# Reshaping a minibinder against a VRR-NUC domain protein

A phenylalanine juts from a strand of the target, a VRR-NUC domain protein, amid other aromatic side chains bordered by loops. A 94-residue minibinder lays two helices across this surface. The structures and binding effects described here come from a model, and none is an experimental finding.

Target sequence: MIKPGYDLTGKPIPEKTIQDQIRSALSYTCYVFRANVGTFKQGNRFISTGLPKGFPDLFGFRKSDGKMFFIEVKNVKGRLSPEQIDFGKQMEKQKVLYGVARSVEDAFKIVGVRV

Starting binder: SEEIKEEIREQGREVEEQLKALNRELEMARRFAIFEIKRLERELREGKLSKRTRKRKERNLKNFKNFLRFVEKFLKFLAKHRRRKKEEVERLLQ

In silico complex, binder last:
Amino acid sequence: MIKPGYDLTGKPIPEKTIQDQIRSALSYTCYVFRANVGTFKQGNRFISTGLPKGFPDLFGFRKSDGKMFFIEVKNVKGRLSPEQIDFGKQMEKQKVLYGVARSVEDAFKIVGVRV
Amino acid sequence: SEEIKEEIREQGREVEEQLKALNRELEMARRFAIFEIKRLERELREGKLSKRTRKRKERNLKNFKNFLRFVEKFLKFLAKHRRRKKEEVERLLQ
């Protein structure tokens, strides 16, 4: 039996894979954008490519009604940084959907859609 | 060294290309939101709507307007972010 959040070899599913799964799953009912630009090949990294710290990995809106959402994606091992926690607190004060997703099911719950 | 400088230039190009791609997606979303807003405004003006339907369309219109404001602010931020990254590249090449 494969543990949730792990691949067939027992390694944690990469965060990027989960992001791609969520984007694909939401694509029928939402426009979804990936904010975490700058995933690059290995090597020395001289230039930061990310948006401001704490900004969520995915954001968008539901096609049917325009409701905005923001999703921070984590794999099974991932933890929220202080900046990500602060961003979430700010989103709770807005009339937008926000949450942390470790799976497609989590993302569906955050956005309030069904497959 | 010249190898390091070339790596910095390559990373700068990669960042710019990815930010441009995001910018294009956001512009498409902006146009979609504008289209939906105009459609909903027409339907609310011209439609013979039940109270329930009118309230739903008004809520949707508000949501799309909220998204439009957000995406316009995000596009301005993104333009500034792209400039900051170009400046970062120039500093590293000094």
């Amino acid at each position: 039996m494969i543990k949730p959040g792990y691949d067939l070899t027992g390694k944690p599913i990469p965060e990027k894979t989960i992001q791609d799964q969520i984007r694909s799953a939401l694509s029928y009912t939402c426009y979804v954008f990936r904010a975490n630009v700058g995933t690059f090949k290995q090597g020395n990294r001289f230039i930061s490519t990310g948006l401001p710290k704490g900004f969520p990995d995915l954001f968008g809106f539901r096609k049917s009604d325009g409701k905005m959402f923001f999703i921070e994606v984590k794999n099974v091992k991932g933890r929220l940084s202080p900046e990500q926690i602060d961003f979430g607190k700010q989103m709770e004060k807005q009339k937008v959907l926000y949450g942390v997703a470790r799976s497609v099911e989590d993302a569906f719950k955050i956005v309030g859609v069904r497959v | 060294s010249e190898e390091i400088k070339e790596e910095i230039r390559e990373q700068g190009r990669e960042v710019e290309e990815q930010l441009k791609a995001l910018n294009r997606e956001l512009e498409m979303a902006r146009r979609f939101a504008i289209f939906e807003i105009k459609r909903l405004e027409r339907e609310l003006r011209e439609g013979k709507l039940s109270k329930r339907t009118r309230k739903r369309k008004e809520r949707n219109l508000k949501n799309f307007k909220n998204f439009l404001r957000f995406v316009e602010k995000f596009l301005k931020f993104l333009a500034k972010h792209r400039r900051r990254k170009k400046e970062e590249v120039e500093r590293l090449l000094q």

Each step makes replacements in the reference, the best binder so far.

## Gln18 to Arg, Phe32 to Tyr, Phe67 to Gly

Are these replacements a good idea or a bad one? A good one: predicted affinity rises, and this design becomes the reference.

On the first helix, Tyr32 keeps the old ring's contacts with target Tyr31 and Phe61 and adds a hydrogen bond to the target's Lys63 backbone, as its hydroxyl allows. Arg18 leaves target Phe40, while Gly67, on the second helix, gives up target Phe33 and Phe61. The new bond may help, but no replacement is tested alone.

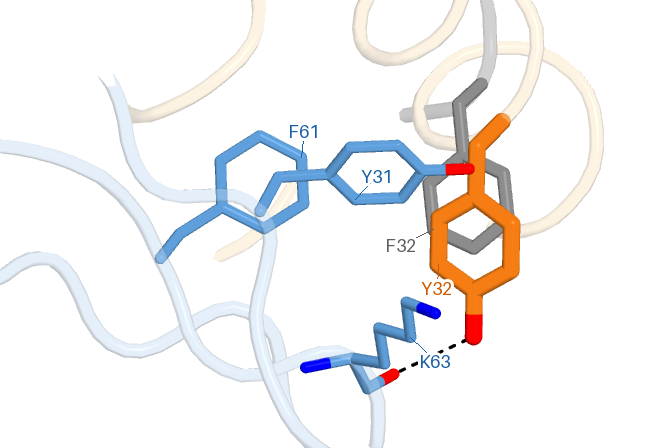
Phe32 to Tyr, with the old side chain gray, the new one orange, and target Tyr31, Phe61 and Lys63 blue. Each close-up shows one of several predicted models, with close polar atoms joined by dashes; some don't hold up in repeat predictions, and the text doesn't count them.

## Ala29 to Arg, Asn66 to Asp, Phe70 to Leu

How does predicted affinity change here? It falls sharply, and the reference stays.

Binder Ala29 normally nestles against target Tyr31, Phe33 and Phe61, and binder Phe70 against target Phe55, Phe59, Met68 and Phe70; binder Asn66 only grazes the surface. The variant cannot be placed reliably, so a charge forced among rings is just one possible explanation.

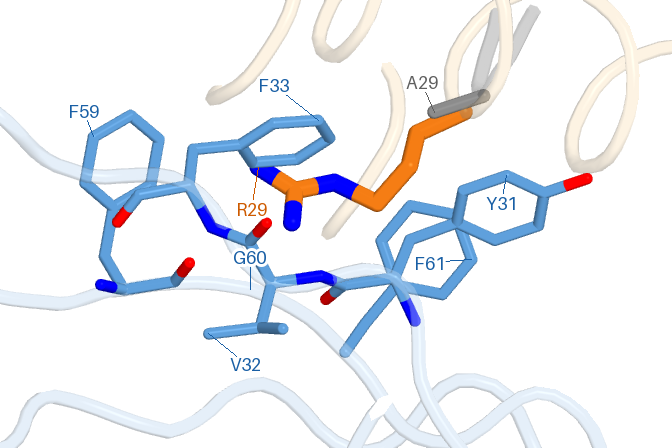
Ala29 to Arg, overlaid on the earlier pose near target Tyr31, Phe33 and Phe61.

## Arg18 to Gln, Leu19 to Val, Phe74 to Leu

What happens when these three enter the binder? Predicted affinity holds steady, so none is kept.

Gln18 regains target Phe40 and hydrogen-bonds to the backbone of target Gly50, which binder Val19 also meets. Leu74 trades target Leu51 and Phe59 for Phe55. The exchanges seem to balance.

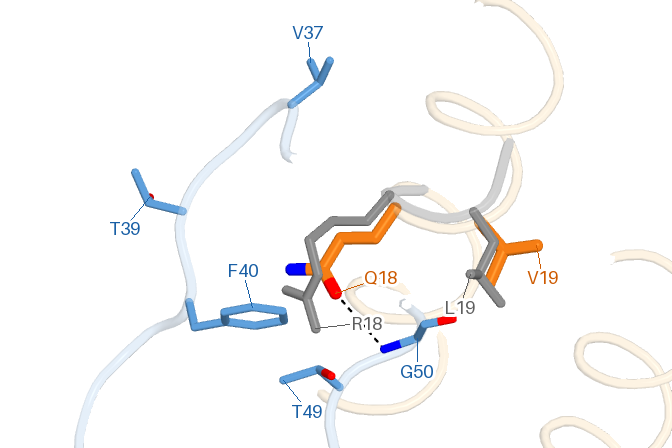
Arg18 to Gln and Leu19 to Val, overlaid on the new pose near target Phe40 and Gly50.

## Leu26 to Asp, Asn63 to Asp, Arg91 to Tyr

Would one expect this variant to bind less well? Yes, much weaker binding is predicted, and it is discarded.

Asp26 loses leucine's contact with target Phe33, and Asp63 loses asparagine's hydrogen bond to the target's Asp65 backbone. Aspartate suits greasy surfaces poorly and lacks an amide donor, so either could be costly. Position 91 makes no lasting contact.

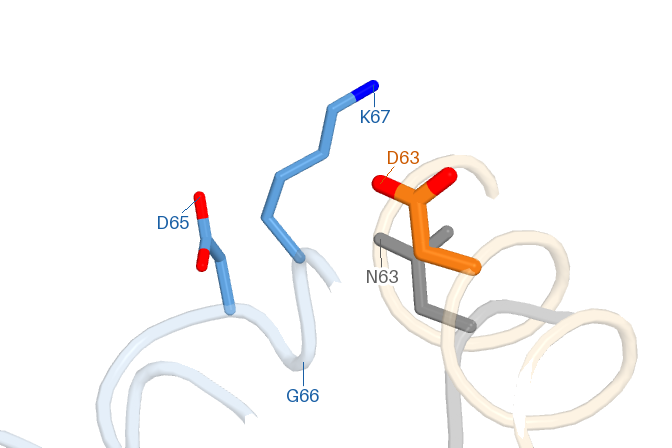
Asn63 to Asp beside target Asp65, Gly66 and Lys67.

## Glu25 to Asp, Phe64 to Arg

Is this pair a good idea? No, predicted binding drops, and the reference stands.

The shorter Asp25 still reaches target Phe33. Arg64 gains a hydrogen bond to the target's Lys63 backbone but loses target Phe61 and Asp65. That bond probably cannot repay the lost aromatic packing.

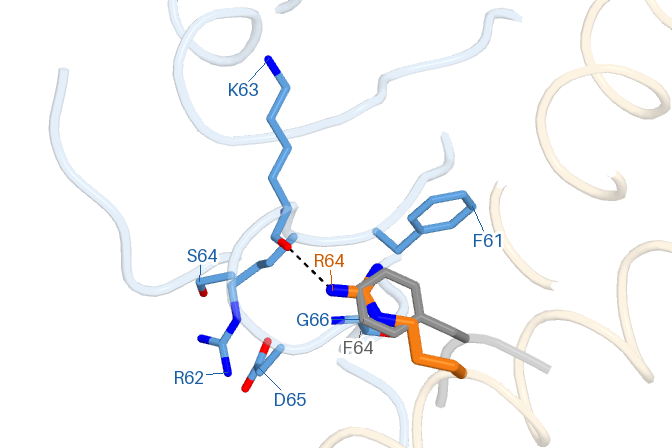
Phe64 to Arg beside target Phe61, Lys63 and Gly66.

## Arg18 to Asn, Ala29 to Thr, Arg84 to Asp

Which way does predicted affinity move? Steeply down, so all three are dropped.

Asn18 gains a hydrogen bond to the target's Gly38 backbone, and position 84 stays unengaged. Thr29 keeps target Phe33 and Phe61 but loses Tyr31. Threonine branches next to the backbone, which may suit this helical position poorly.

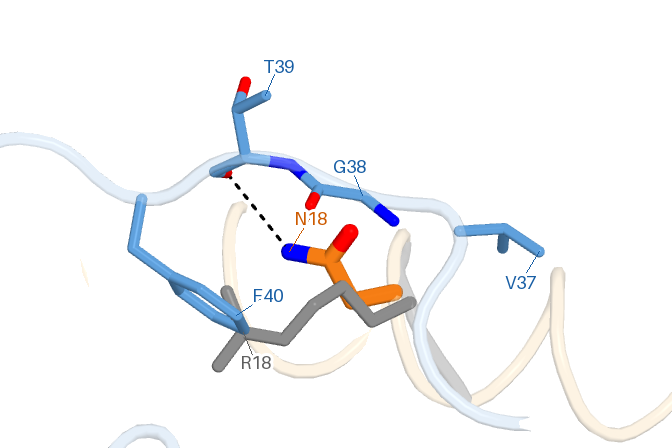
Arg18 to Asn, overlaid on the new pose near target Gly38 and Phe40.

## Glu25 to Lys, Ala29 to Trp, Lys85 to Arg

What do these replacements do to predicted affinity? It stays about level, and the reference is unchanged.

Trp29 leaves target Tyr31 but spreads over Phe33, Phe59, Gly60, Phe61 and Met68, so bulk alone is apparently acceptable here. Lys25 still lies against target Phe33 despite the reversed charge, and Arg85 moves from target Ile47 to Ser48.

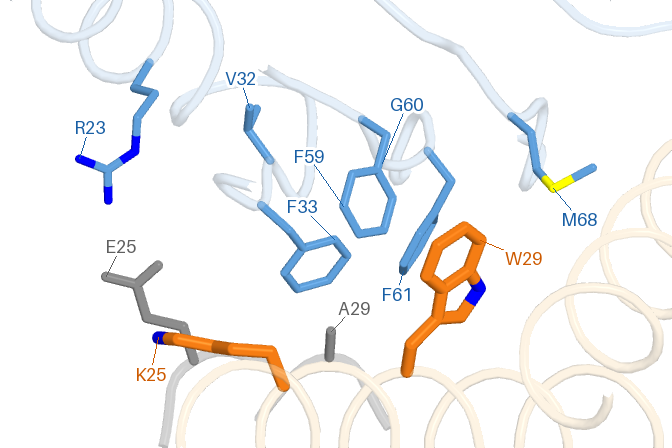
Ala29 to Trp and Glu25 to Lys near target Phe33, Phe59 and Phe61.

## Gln11 to Ser, Leu22 to Ala

Should shortening both side chains weaken binding? No, comparable binding is predicted, and neither is kept.

Ser11 swaps contact with target Phe40 for a hydrogen bond to Asn44. Ala22 no longer reaches target Phe33, but binder Ala29 and Ala33 gain aromatic neighbours, perhaps compensating.

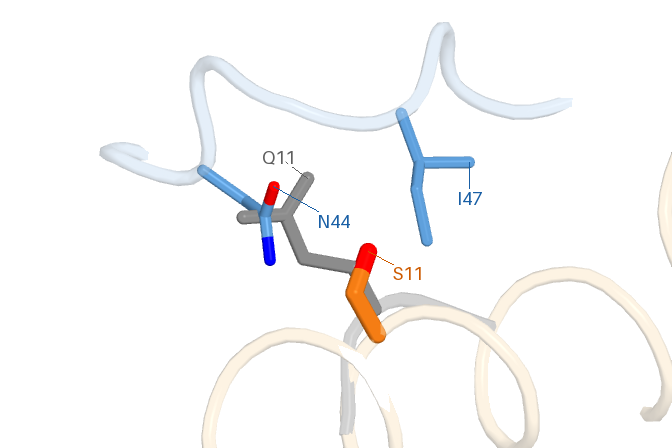
Gln11 to Ser, overlaid on the new pose near target Asn44 and Ile47.

## Gln11 to Asn, Phe74 to Tyr

Good idea or bad? Neither, really: predicted binding holds, as does the reference.

Asn11 lets go of target Phe40, suggesting that contact matters little. Tyr74 keeps a ring against target Leu51 and Phe59, apparently with room for its hydroxyl.

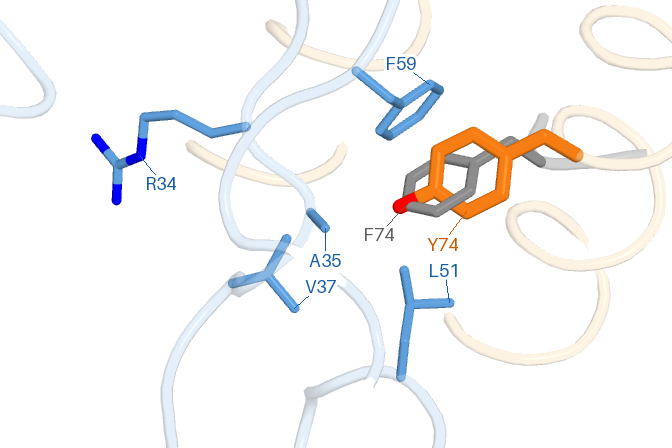
Phe74 to Tyr beside target Leu51 and Phe59.

## Ile8 to Leu, Val15 to Phe, Phe74 to Ile

How does predicted affinity respond? It hardly moves, and the variant is set aside.

Val15 only brushes target Thr39, whereas the larger Phe15 meets target Ile47 and Ser48. Ile74 keeps target Leu51 but loses Phe59, and position 8 remains free. The binder shifts and its Glu25 forms a salt bridge with target Arg34, without net benefit.

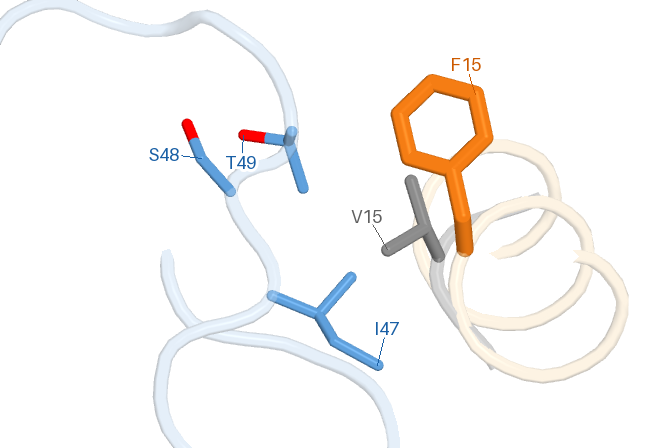
Val15 to Phe, overlaid on the new pose near target Ile47 and Ser48.

## Leu19 to Phe, Ala29 to Val

What happens when both side chains grow? Predicted affinity falls sharply, and the reference stays.

Phe19 moves from target Val37 to Leu51. Val29 loses target Tyr31, but so does the tolerated tryptophan, so that loss alone cannot explain the result. Valine shares threonine's branched shape, a likelier culprit.

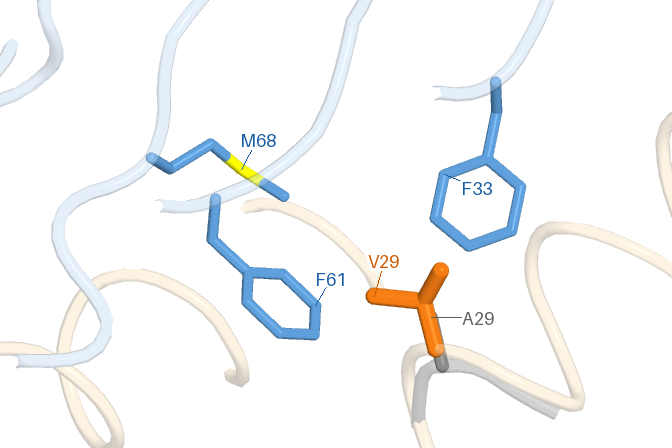
Ala29 to Val, overlaid on the new pose near target Phe33, Phe61 and Met68.

## Tyr32 to His, His81 to Phe

Would one anticipate weaker binding from this pair? No, the prediction is about the same, and neither is adopted.

His32 loses target Phe61 but, being another ring with a donor, preserves the bond to the target's Lys63 backbone. Phe81 cannot make histidine's hydrogen bond to the target's Val37 backbone, though it still touches Thr49.

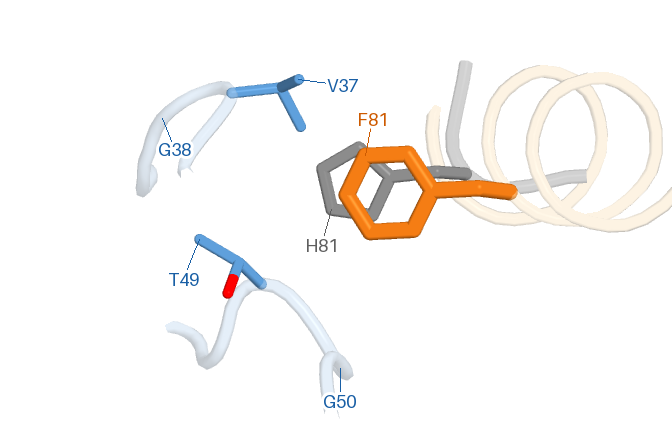
His81 to Phe beside target Val37 and Thr49.

## Gln11 to Glu, Leu19 to Ala, Tyr32 to Leu

Do these help or hurt? Neither: predicted binding is similar, so the reference remains.

Glu11 leaves target Phe40 and hydrogen-bonds to the backbone of target Phe46 and Ile47. Ala19 loses target Val37, while Leu32 forfeits the bond to target Lys63 and rests against Tyr31 and Phe33. Gains at one end may offset losses at the other.

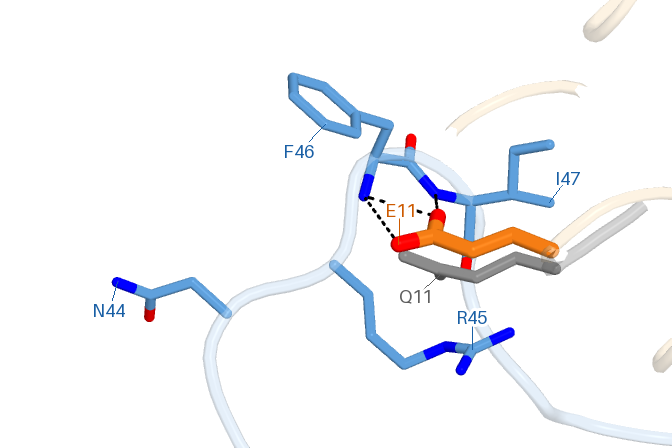
Gln11 to Glu, overlaid on the new pose near target Arg45, Phe46 and Ile47.

## Phe74 to Val, Glu88 to Leu

What change in predicted affinity follows? Essentially none, and the pair is left behind.

The smaller Val74 holds target Phe59 but loses Leu51. Leu88 adds target Phe40 to its Ile47 contact, a reasonable hydrophobic match that brings no overall gain.

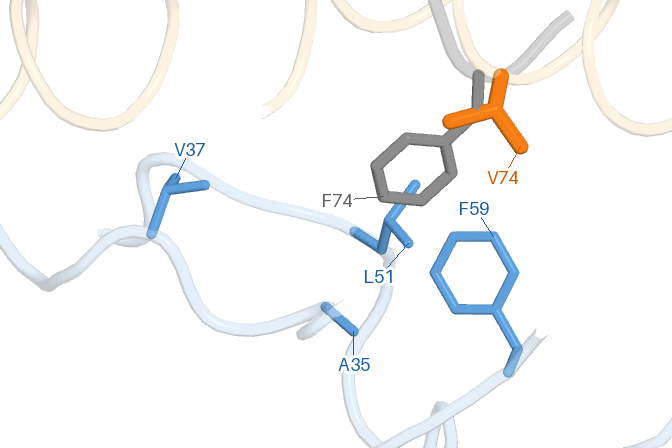
Phe74 to Val beside target Leu51 and Phe59.

## Ile8 to Trp, Phe64 to Glu

What becomes of predicted affinity with these two? It drops far below that of the reference, which stays.

Trp8 newly reaches target Phe46. Glu64 hydrogen-bonds to target Tyr31 but abandons Phe61, Asp65 and Gly66. As with arginine, a charged side chain seems a poor substitute for this ring.

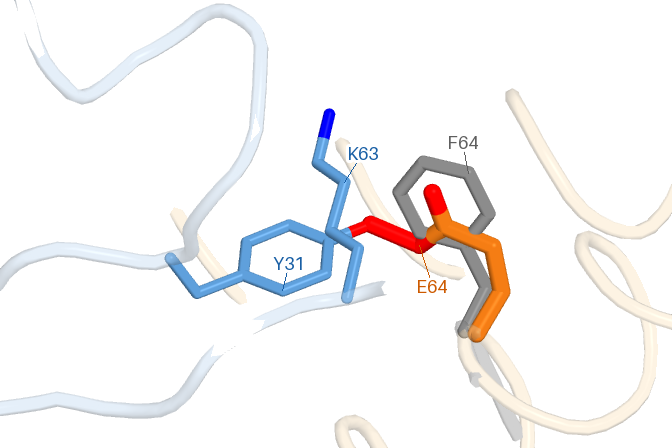
Phe64 to Glu, overlaid on the new pose near target Tyr31 and Lys63.

## Phe77 to Trp, Lys85 to Gln

Is this variant expected to bind less well? No, about equally well, and it is not carried forward.

Trp77 retains target Leu51 but loses Val37 and Gly50, so the bigger ring finds no extra partners. Gln85 exchanges target Ile47 for a hydrogen bond to the Ser48 backbone.

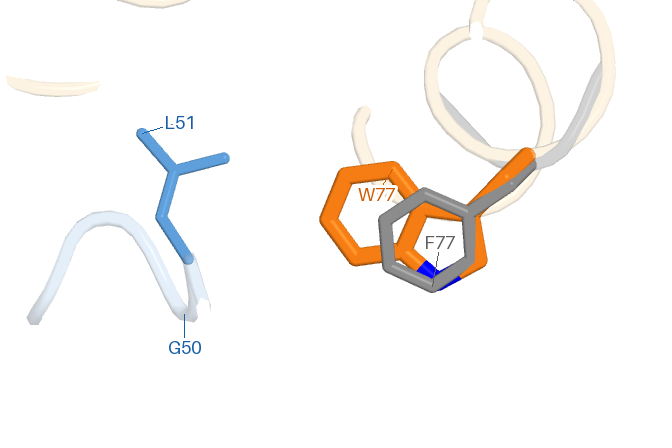
Phe77 to Trp, overlaid on the new pose near target Gly50 and Leu51.

## Leu22 to Lys, Lys80 to Gly

Is this a good move or a bad one? A good one: predicted affinity rises, and the variant becomes the reference.

Lys22 gives up target Phe33, lies against Val37 and hydrogen-bonds to the target's Arg34 backbone. Lysine's greasy stem and amino tip suit that double role. Position 80 has no lasting contact before or after, but the pose shifts and binder Phe74 gains target Ala35, so either replacement could contribute.

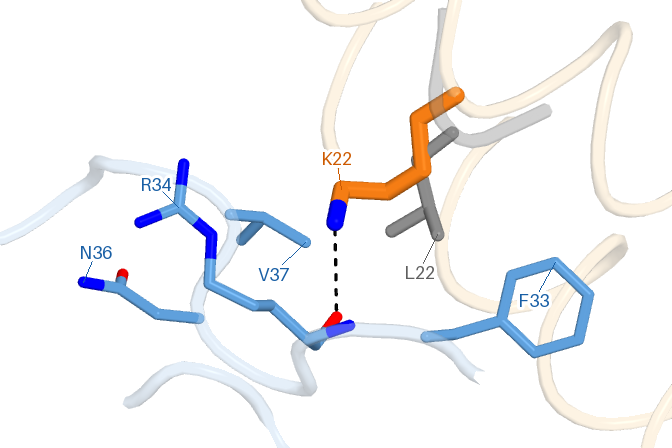
Leu22 to Lys beside target Phe33, Arg34 and Val37.

## What the target asks of a binder

The best design overall: SEEIKEEIREQGREVEERLKAKNRELEMARRYAIFEIKRLERELREGKLSKRTRKRKERNLKNFKNGLRFVEKFLKFLAGHRRRKKEEVERLLQ

It carries Arg18, Lys22, Tyr32, Gly67 and Gly80, has a confidently modelled interface, and is predicted to bind far better than the start.

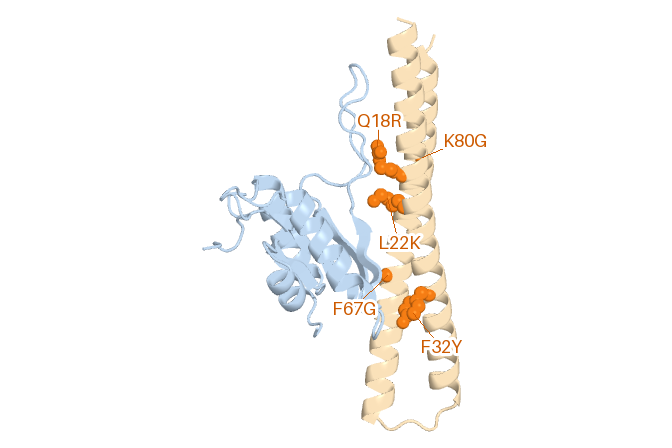
The final complex, with the target pale blue, the binder pale orange and side chains that differ from the start as orange spheres.

The predictions favor a hydrophobic face over the target's aromatic strands: binder Leu26, Ala29, Phe64 and Phe70. Around it they favor side chains that hydrogen-bond to the target's backbone, namely binder Lys22, Tyr32 and Asn63. Binder position 74 accepts varied hydrophobic residues, while extra loop contacts from positions 11, 15 and 88 bring no evident advantage.

Because replacements come in groups, the warnings are inferences. The predictions argue against charge at binder position 64, aspartate at 26 or 63, and arginine, threonine or valine at 29, where alanine fits and a flat tryptophan is tolerated.